Editing a nanobody against a bacterial glutathione peroxidase

The target is glutathione peroxidase from Rheinheimera: MNDTVKNDTARPELPDRLSVNPRSKHYVAAIFEHDIGIKLNGKERFDVEEYCISEGWVKVAAAKALDRRGQPLLMTLKGTVEAFYR

The starting binder is a nanobody of 122 residues: EVQLQASGGGFVQPGGSLRLSCAASGAIGGLLSAGWFRQAPGKEREFVSAIILKMSSIHYYADSVKGRFTISRDNSKNTVYLQMNSLRAEDTATYYCAWSKDYLDDDDADYWGQGTQVTVSS

Residues are numbered sequentially along each chain, with no antibody numbering scheme. Every structure and binding effect described here is computed rather than measured.

The site includes a hydrophobic patch formed by target V20, F32, I36, I38 and Y51, with the acidic E49 alongside. The binder's CDR2 loop sets M55 against this patch and pairs the backbone of S57 with that of target F46. In CDR3, binder D102 forms a salt bridge with target R23, and binder Y103 hydrogen bonds to target E49. Each mutant is made from, and compared with, the best design so far, called the incumbent.

The first edit, I52R in CDR2, appears highly beneficial to predicted binding. Isoleucine only grazes target E49, whereas arginine forms a salt bridge with it. A carboxylate at an interface gives up some of its surrounding water, and a positive partner probably repays that cost. Binder L32 also gains contact with target P22 and F32, although binder M55 loses some packing. This mutant becomes the incumbent.

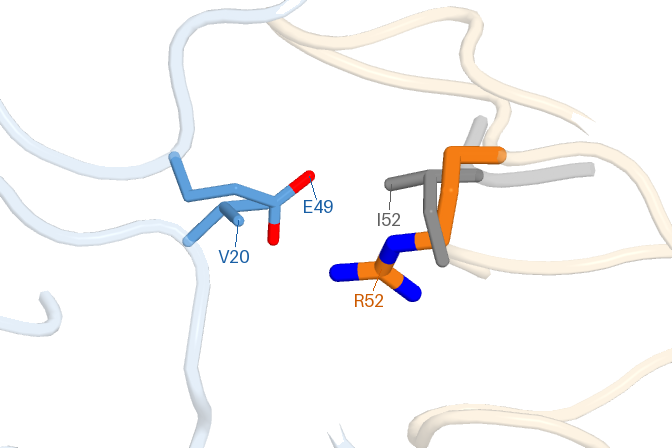
I52R beside target V20 and E49, with the old side chain in gray, the new one in orange and target residues in blue. These views use one predicted model apiece and draw its polar contacts as dashes; the text goes by what most predictions agree on, which may be fewer bonds.

Predicted affinity after K54N stands far below that of the incumbent. This CDR2 lysine donates a hydrogen bond to the backbone of target F32 and lies along target F32, H34 and D35. With asparagine, the binder cannot be placed reliably. The shorter, neutral side chain presumably lacks the reach and charge that suit this acidic edge of the site.

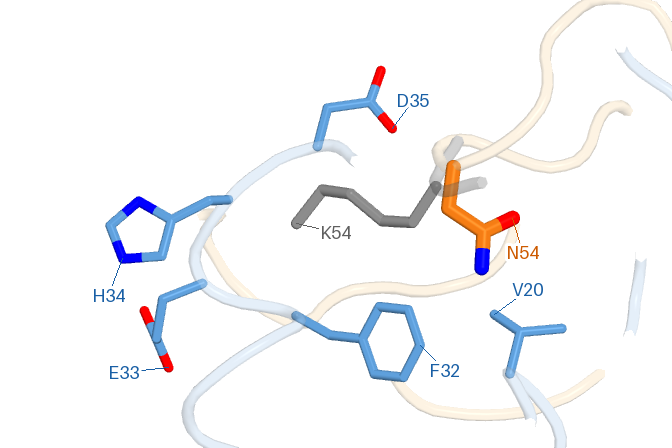
K54N laid onto the earlier design's pose, near target F32, E33, H34 and D35.

The form carrying L32D, L53V and S56G is predicted to grip the target far less tightly. In the incumbent, L32 rests on target V20, L53 skims target D35, and S56 hydrogen bonds to target E49. No trustworthy complex emerges for the mutant. Placing a charge against a hydrophobic surface and removing a bonded hydroxyl are both plausible costs, but their shares cannot be separated.

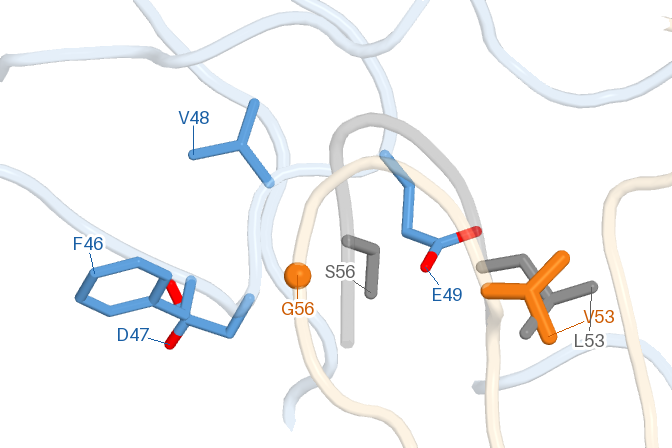
S56G and L53V laid onto the earlier design's pose, beside target F46, D47, V48 and E49.

The combination of G29R, S57T and D105A appears beneficial to modelled binding. In CDR1, glycine hardly meets the target, while arginine lies against target E33, pairs with its charge and hydrogen bonds to its backbone. Threonine preserves the backbone pairing with target F46, and alanine settles against target R69, which aspartate only brushed. Binder K54 also gains a salt bridge to target D35. Any of these changes may contribute, and all three edits pass into the new incumbent.

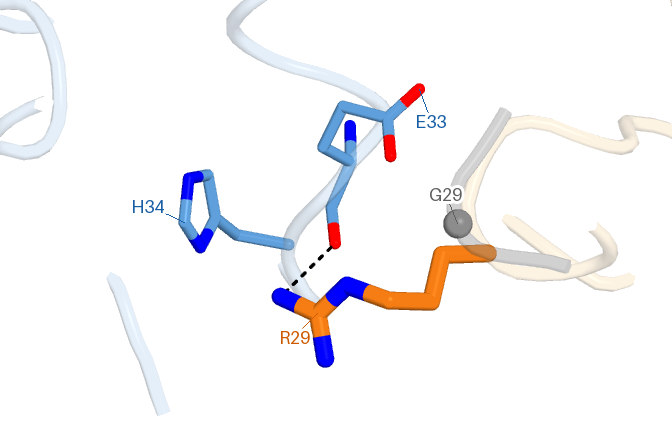
G29R beside target E33 and H34.

Computed affinity after L53S falls far below that of the incumbent. Leucine makes only marginal contact with target D35, and serine makes no persistent contact at all. Its neighbors change more: binder K54 loses its bonds to target H34 and D35, and binder S56 loses its backbone pairing with target V48. The leucine may therefore help hold CDR2 in shape, a role that requires little contact with the target.

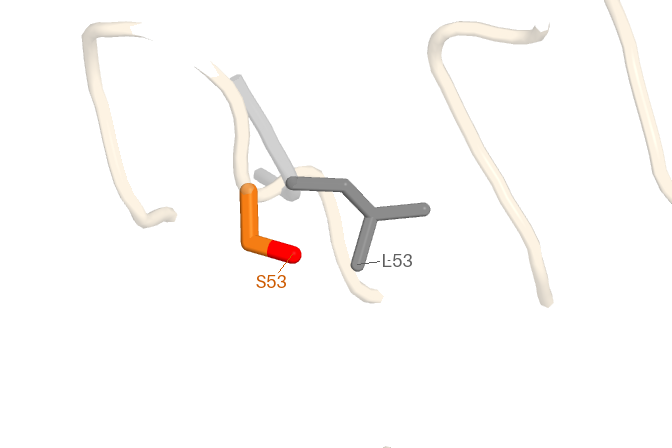
L53S, with no target residue close enough to be drawn.

With R29K and Y103S, the binder is expected to hold the target much less tightly. Lysine still touches target E33 but lacks arginine's salt bridge and hydrogen bond. At binder position 103, serine hydrogen bonds to target G70 and Q71, yet gives up tyrosine's contacts with target N21 and P72 and its bond to target E49. The new hydrogen bonds may be poor compensation for an aromatic ring, although this pair does not isolate either edit.

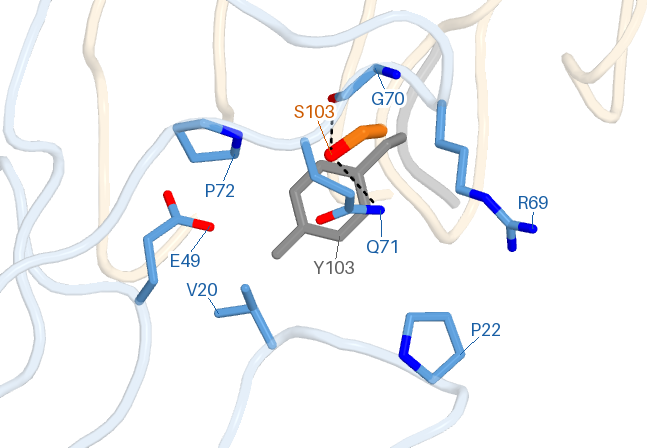
Y103S among target V20, P22, E49, G70, Q71 and P72.

A105I appears detrimental to predicted binding. The CDR3 alanine sits against target R69, whereas isoleucine meets target G70 instead. In the framework, binder Y60 loses contact with target K64, and binder K77 loses a salt bridge to target D35. Such distant changes suggest that the branched side chain shifts how the binder sits, and alanine stays.

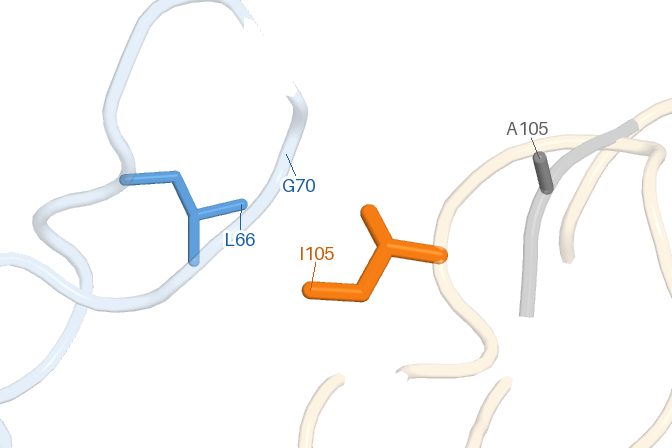
A105I near target L66 and G70, with the old binder laid onto the new pose.

Modelled affinity after M55L and T57S stands below that of the incumbent. Leucine retains methionine's contacts with target V20, F32, I36 and I38, but misses target L18, V48, E49 and Y51. Serine keeps the backbone bond to target F46. The long, flexible methionine probably fits the hydrophobic patch better than branched leucine, though a cost from T57S cannot be excluded.

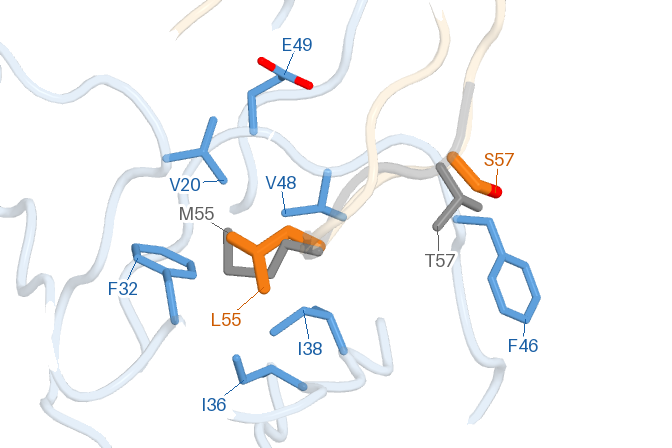
M55L and T57S with target V20, F32, I36, I38, F46, V48 and E49.

The G30D form is predicted to grip the target about as tightly as the incumbent. Both glycine and aspartate lie at the fringe of target F32 and E33. Binder R29 loses its salt bridge with target E33, and binder K54 its hydrogen bond to target H34, which suggests that neither bond is decisive. The edit is not carried forward.

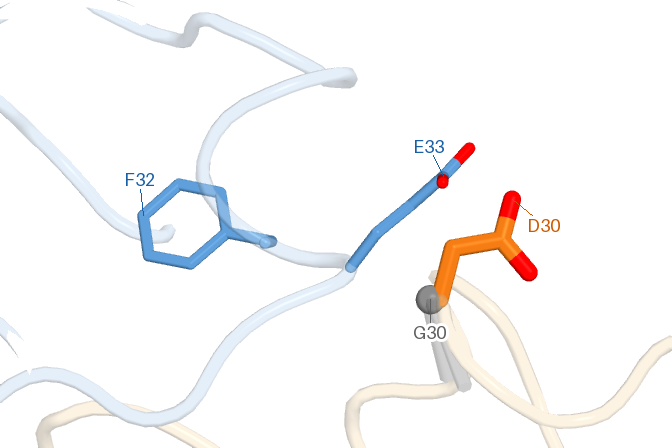
G30D beside target F32 and E33.

Together, L32Y, D102E and Y103R appear severely detrimental to computed binding. The original residues supply, respectively, contact with target V20, the salt bridge to target R23, and a ring against target N21 and the G70 to P72 stretch. The mutant's placement is too uncertain to assign new contacts. Replacing that ring with a charge may be costly, but either other edit could also disturb the fit.

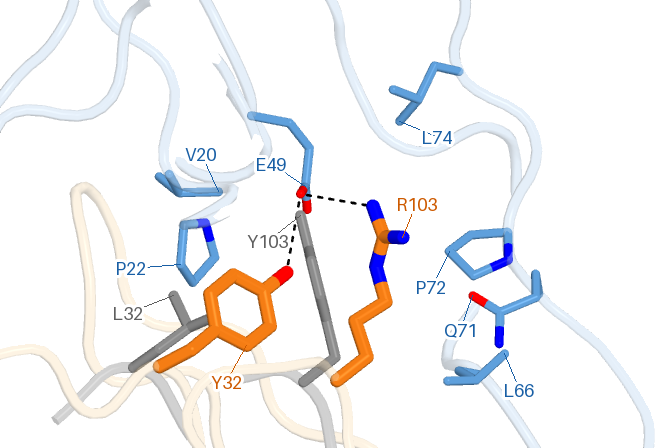
Y103R and L32Y near target V20, P22, E49, L66, Q71 and P72.

Expected affinity after R29P, L32I and S56T stands below that of the incumbent. Proline touches target E33 but cannot reproduce arginine's polar bonds. Isoleucine keeps target V20 and adds target P22. Threonine bonds to the backbone of target F46 in place of serine's bonds to target V48 and E49, while binder K54 loses its bonds to target H34 and D35. The rearranged CDR2 bonding and a proline constraint on CDR1 are both possible causes.

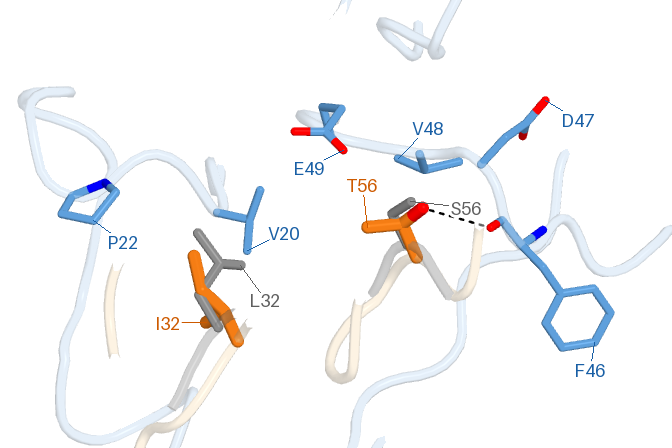
S56T and L32I with target V20, P22, F46, D47, V48 and E49.

The binder bearing K54R and Y103V is modelled as gripping far less tightly. In the incumbent, K54 bonds to the backbone of target F32 and H34 and pairs with target D35, while Y103 reaches target E49. The mutant has no dependable bound arrangement. Arginine keeps the charge but changes the bonding geometry, and valine has neither ring nor hydroxyl, so either edit could be responsible.

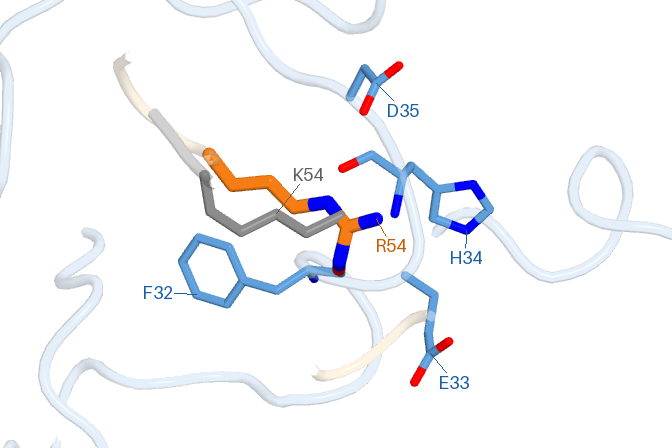
K54R beside target F32, E33, H34 and D35.

The set L32I, K54I and T57V appears strongly detrimental to predicted binding. Binder I32 scarcely reaches target V20, and binder I54 touches target F32 without any of lysine's polar bonds. Valine keeps the pairing with target F46, as a bond between backbones allows, but binder S56 loses its pairing with target V48. Removal of the lysine's amino group is a likely contributor, given the result of K54N alone.

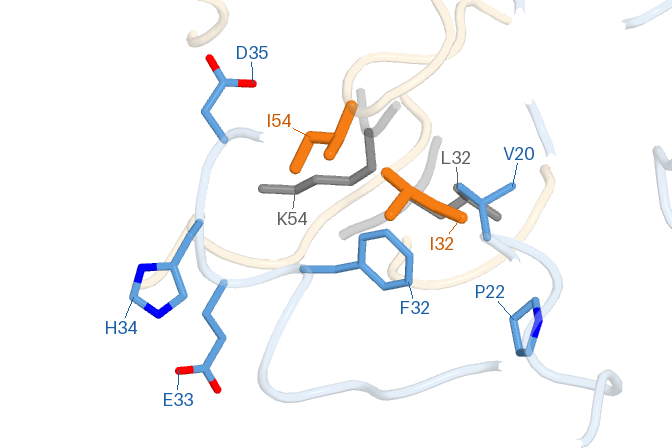
K54I and L32I near target V20, P22, F32, H34 and D35.

Predicted affinity after R29K and L32W stands above that of the incumbent. Lysine keeps only the packing against target E33, and tryptophan rests on target V20 as leucine did. Farther away, binder Y60 gains target A65, binder Y103 gains target V20, and binder D106 pairs its backbone with target R68, while binder K54 loses its bonds to target H34 and D35.

The contacts at the edited positions do not explain the improvement, though the larger ring may seat the binder differently. Both edits enter the incumbent. Since R29K is tolerated here, Y103S becomes the likelier cause of the earlier loss when those two were combined.

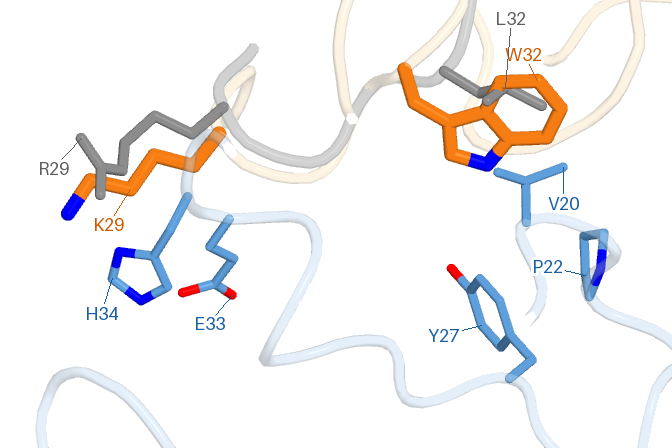
R29K and L32W with target V20, P22, Y27, E33 and H34.

The form with R52T and L104F is predicted to grip the target far less tightly. Binder R52 supplies the salt bridge to target E49, whereas binder L104 only skirts target R69 and G70. The mutant cannot be positioned with confidence. Loss of the salt bridge is the natural inference, consistent with I52R, although phenylalanine may add a penalty of its own.

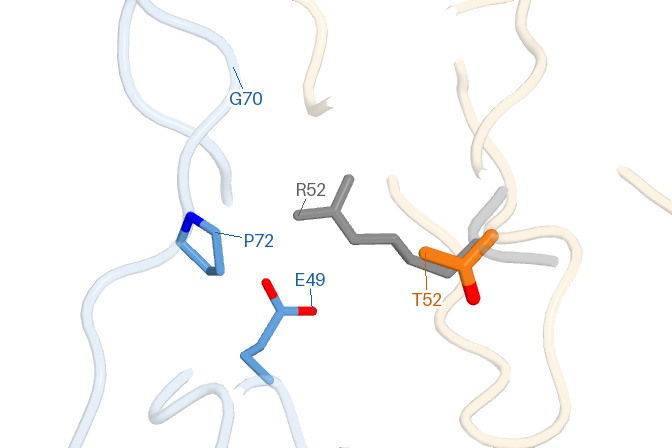
R52T laid onto the earlier design's pose, near target E49, G70 and P72.

A105I, now made in the incumbent containing K29 and W32, appears highly detrimental to modelled binding. Isoleucine gives up alanine's contact with target R69 and only brushes target Q71. Binder F47 parts from target L66, and binder Y60 from target K64 and A65. In both backgrounds, then, this edit seems to draw the framework away from that target loop.

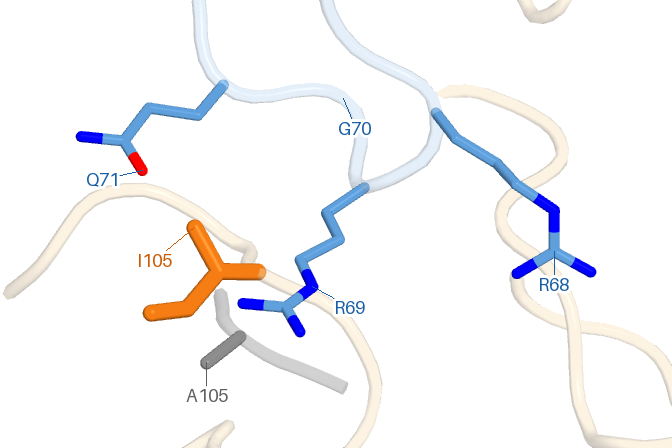
A105I beside target R68, R69, G70 and Q71.

Computed affinity after G30A, R52K and D106N stands far below that of the incumbent. Before the edits, binder G30 is peripheral, R52 pairs with target E49, and D106 holds target R68 through a backbone bond and a salt bridge. Afterward, no reliable complex is found. Lysine may not reproduce arginine's broad, planar contact with a carboxylate, and asparagine cannot form a salt bridge, but the separate effects of the three edits remain unknown.

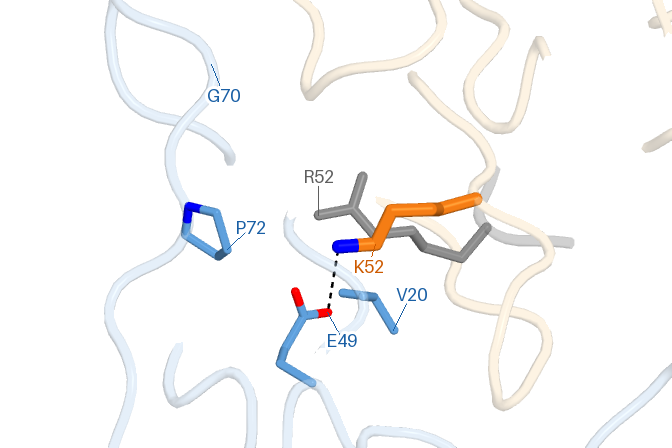
R52K near target V20, E49, G70 and P72.

The best design overall is the incumbent established by R29K and L32W. It differs from the start by G29K, L32W, I52R, S57T and D105A, its interface is modelled with confidence, and its predicted binding is far better than that of the starting binder.

Its sequence is: EVQLQASGGGFVQPGGSLRLSCAASGAIKGLWSAGWFRQAPGKEREFVSAIRLKMSTIHYYADSVKGRFTISRDNSKNTVYLQMNSLRAEDTATYYCAWSKDYLADDDADYWGQGTQVTVSS

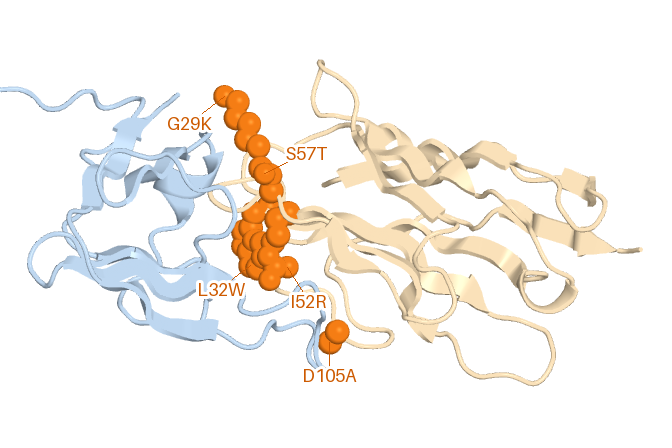
The whole final complex, with the target in pale blue, the binder in pale orange and side chains that differ from the start as orange spheres.

The predictions favor a binder anchored through CDR2, with arginine at 52 to pair with target E49, lysine at 54 to reach the backbone of target F32, and probably methionine at 55 to cover the hydrophobic patch. Leucine at binder position 53 seems to support this loop, while serine at 56 and threonine at 57 lie along target D47 and F46. The evidence is clearest for binder positions 52, 53 and 54, each of which was edited alone.

Around that core, the favored binder has tyrosine at 103, a small alanine at 105, and aspartates at 102 and 106 facing target R23 and R68. In CDR1 it pairs tryptophan at 32, over target V20, with a long basic residue at 29, beside target E33. Most of these preferences rest on combined edits and are less certain. The predictions argue against serine at binder position 53, a neutral replacement for K54, isoleucine at 105 and removal of the ring at 103. They also give no support to exchanging arginine and lysine at binder positions 52 and 54, even though the charge is preserved.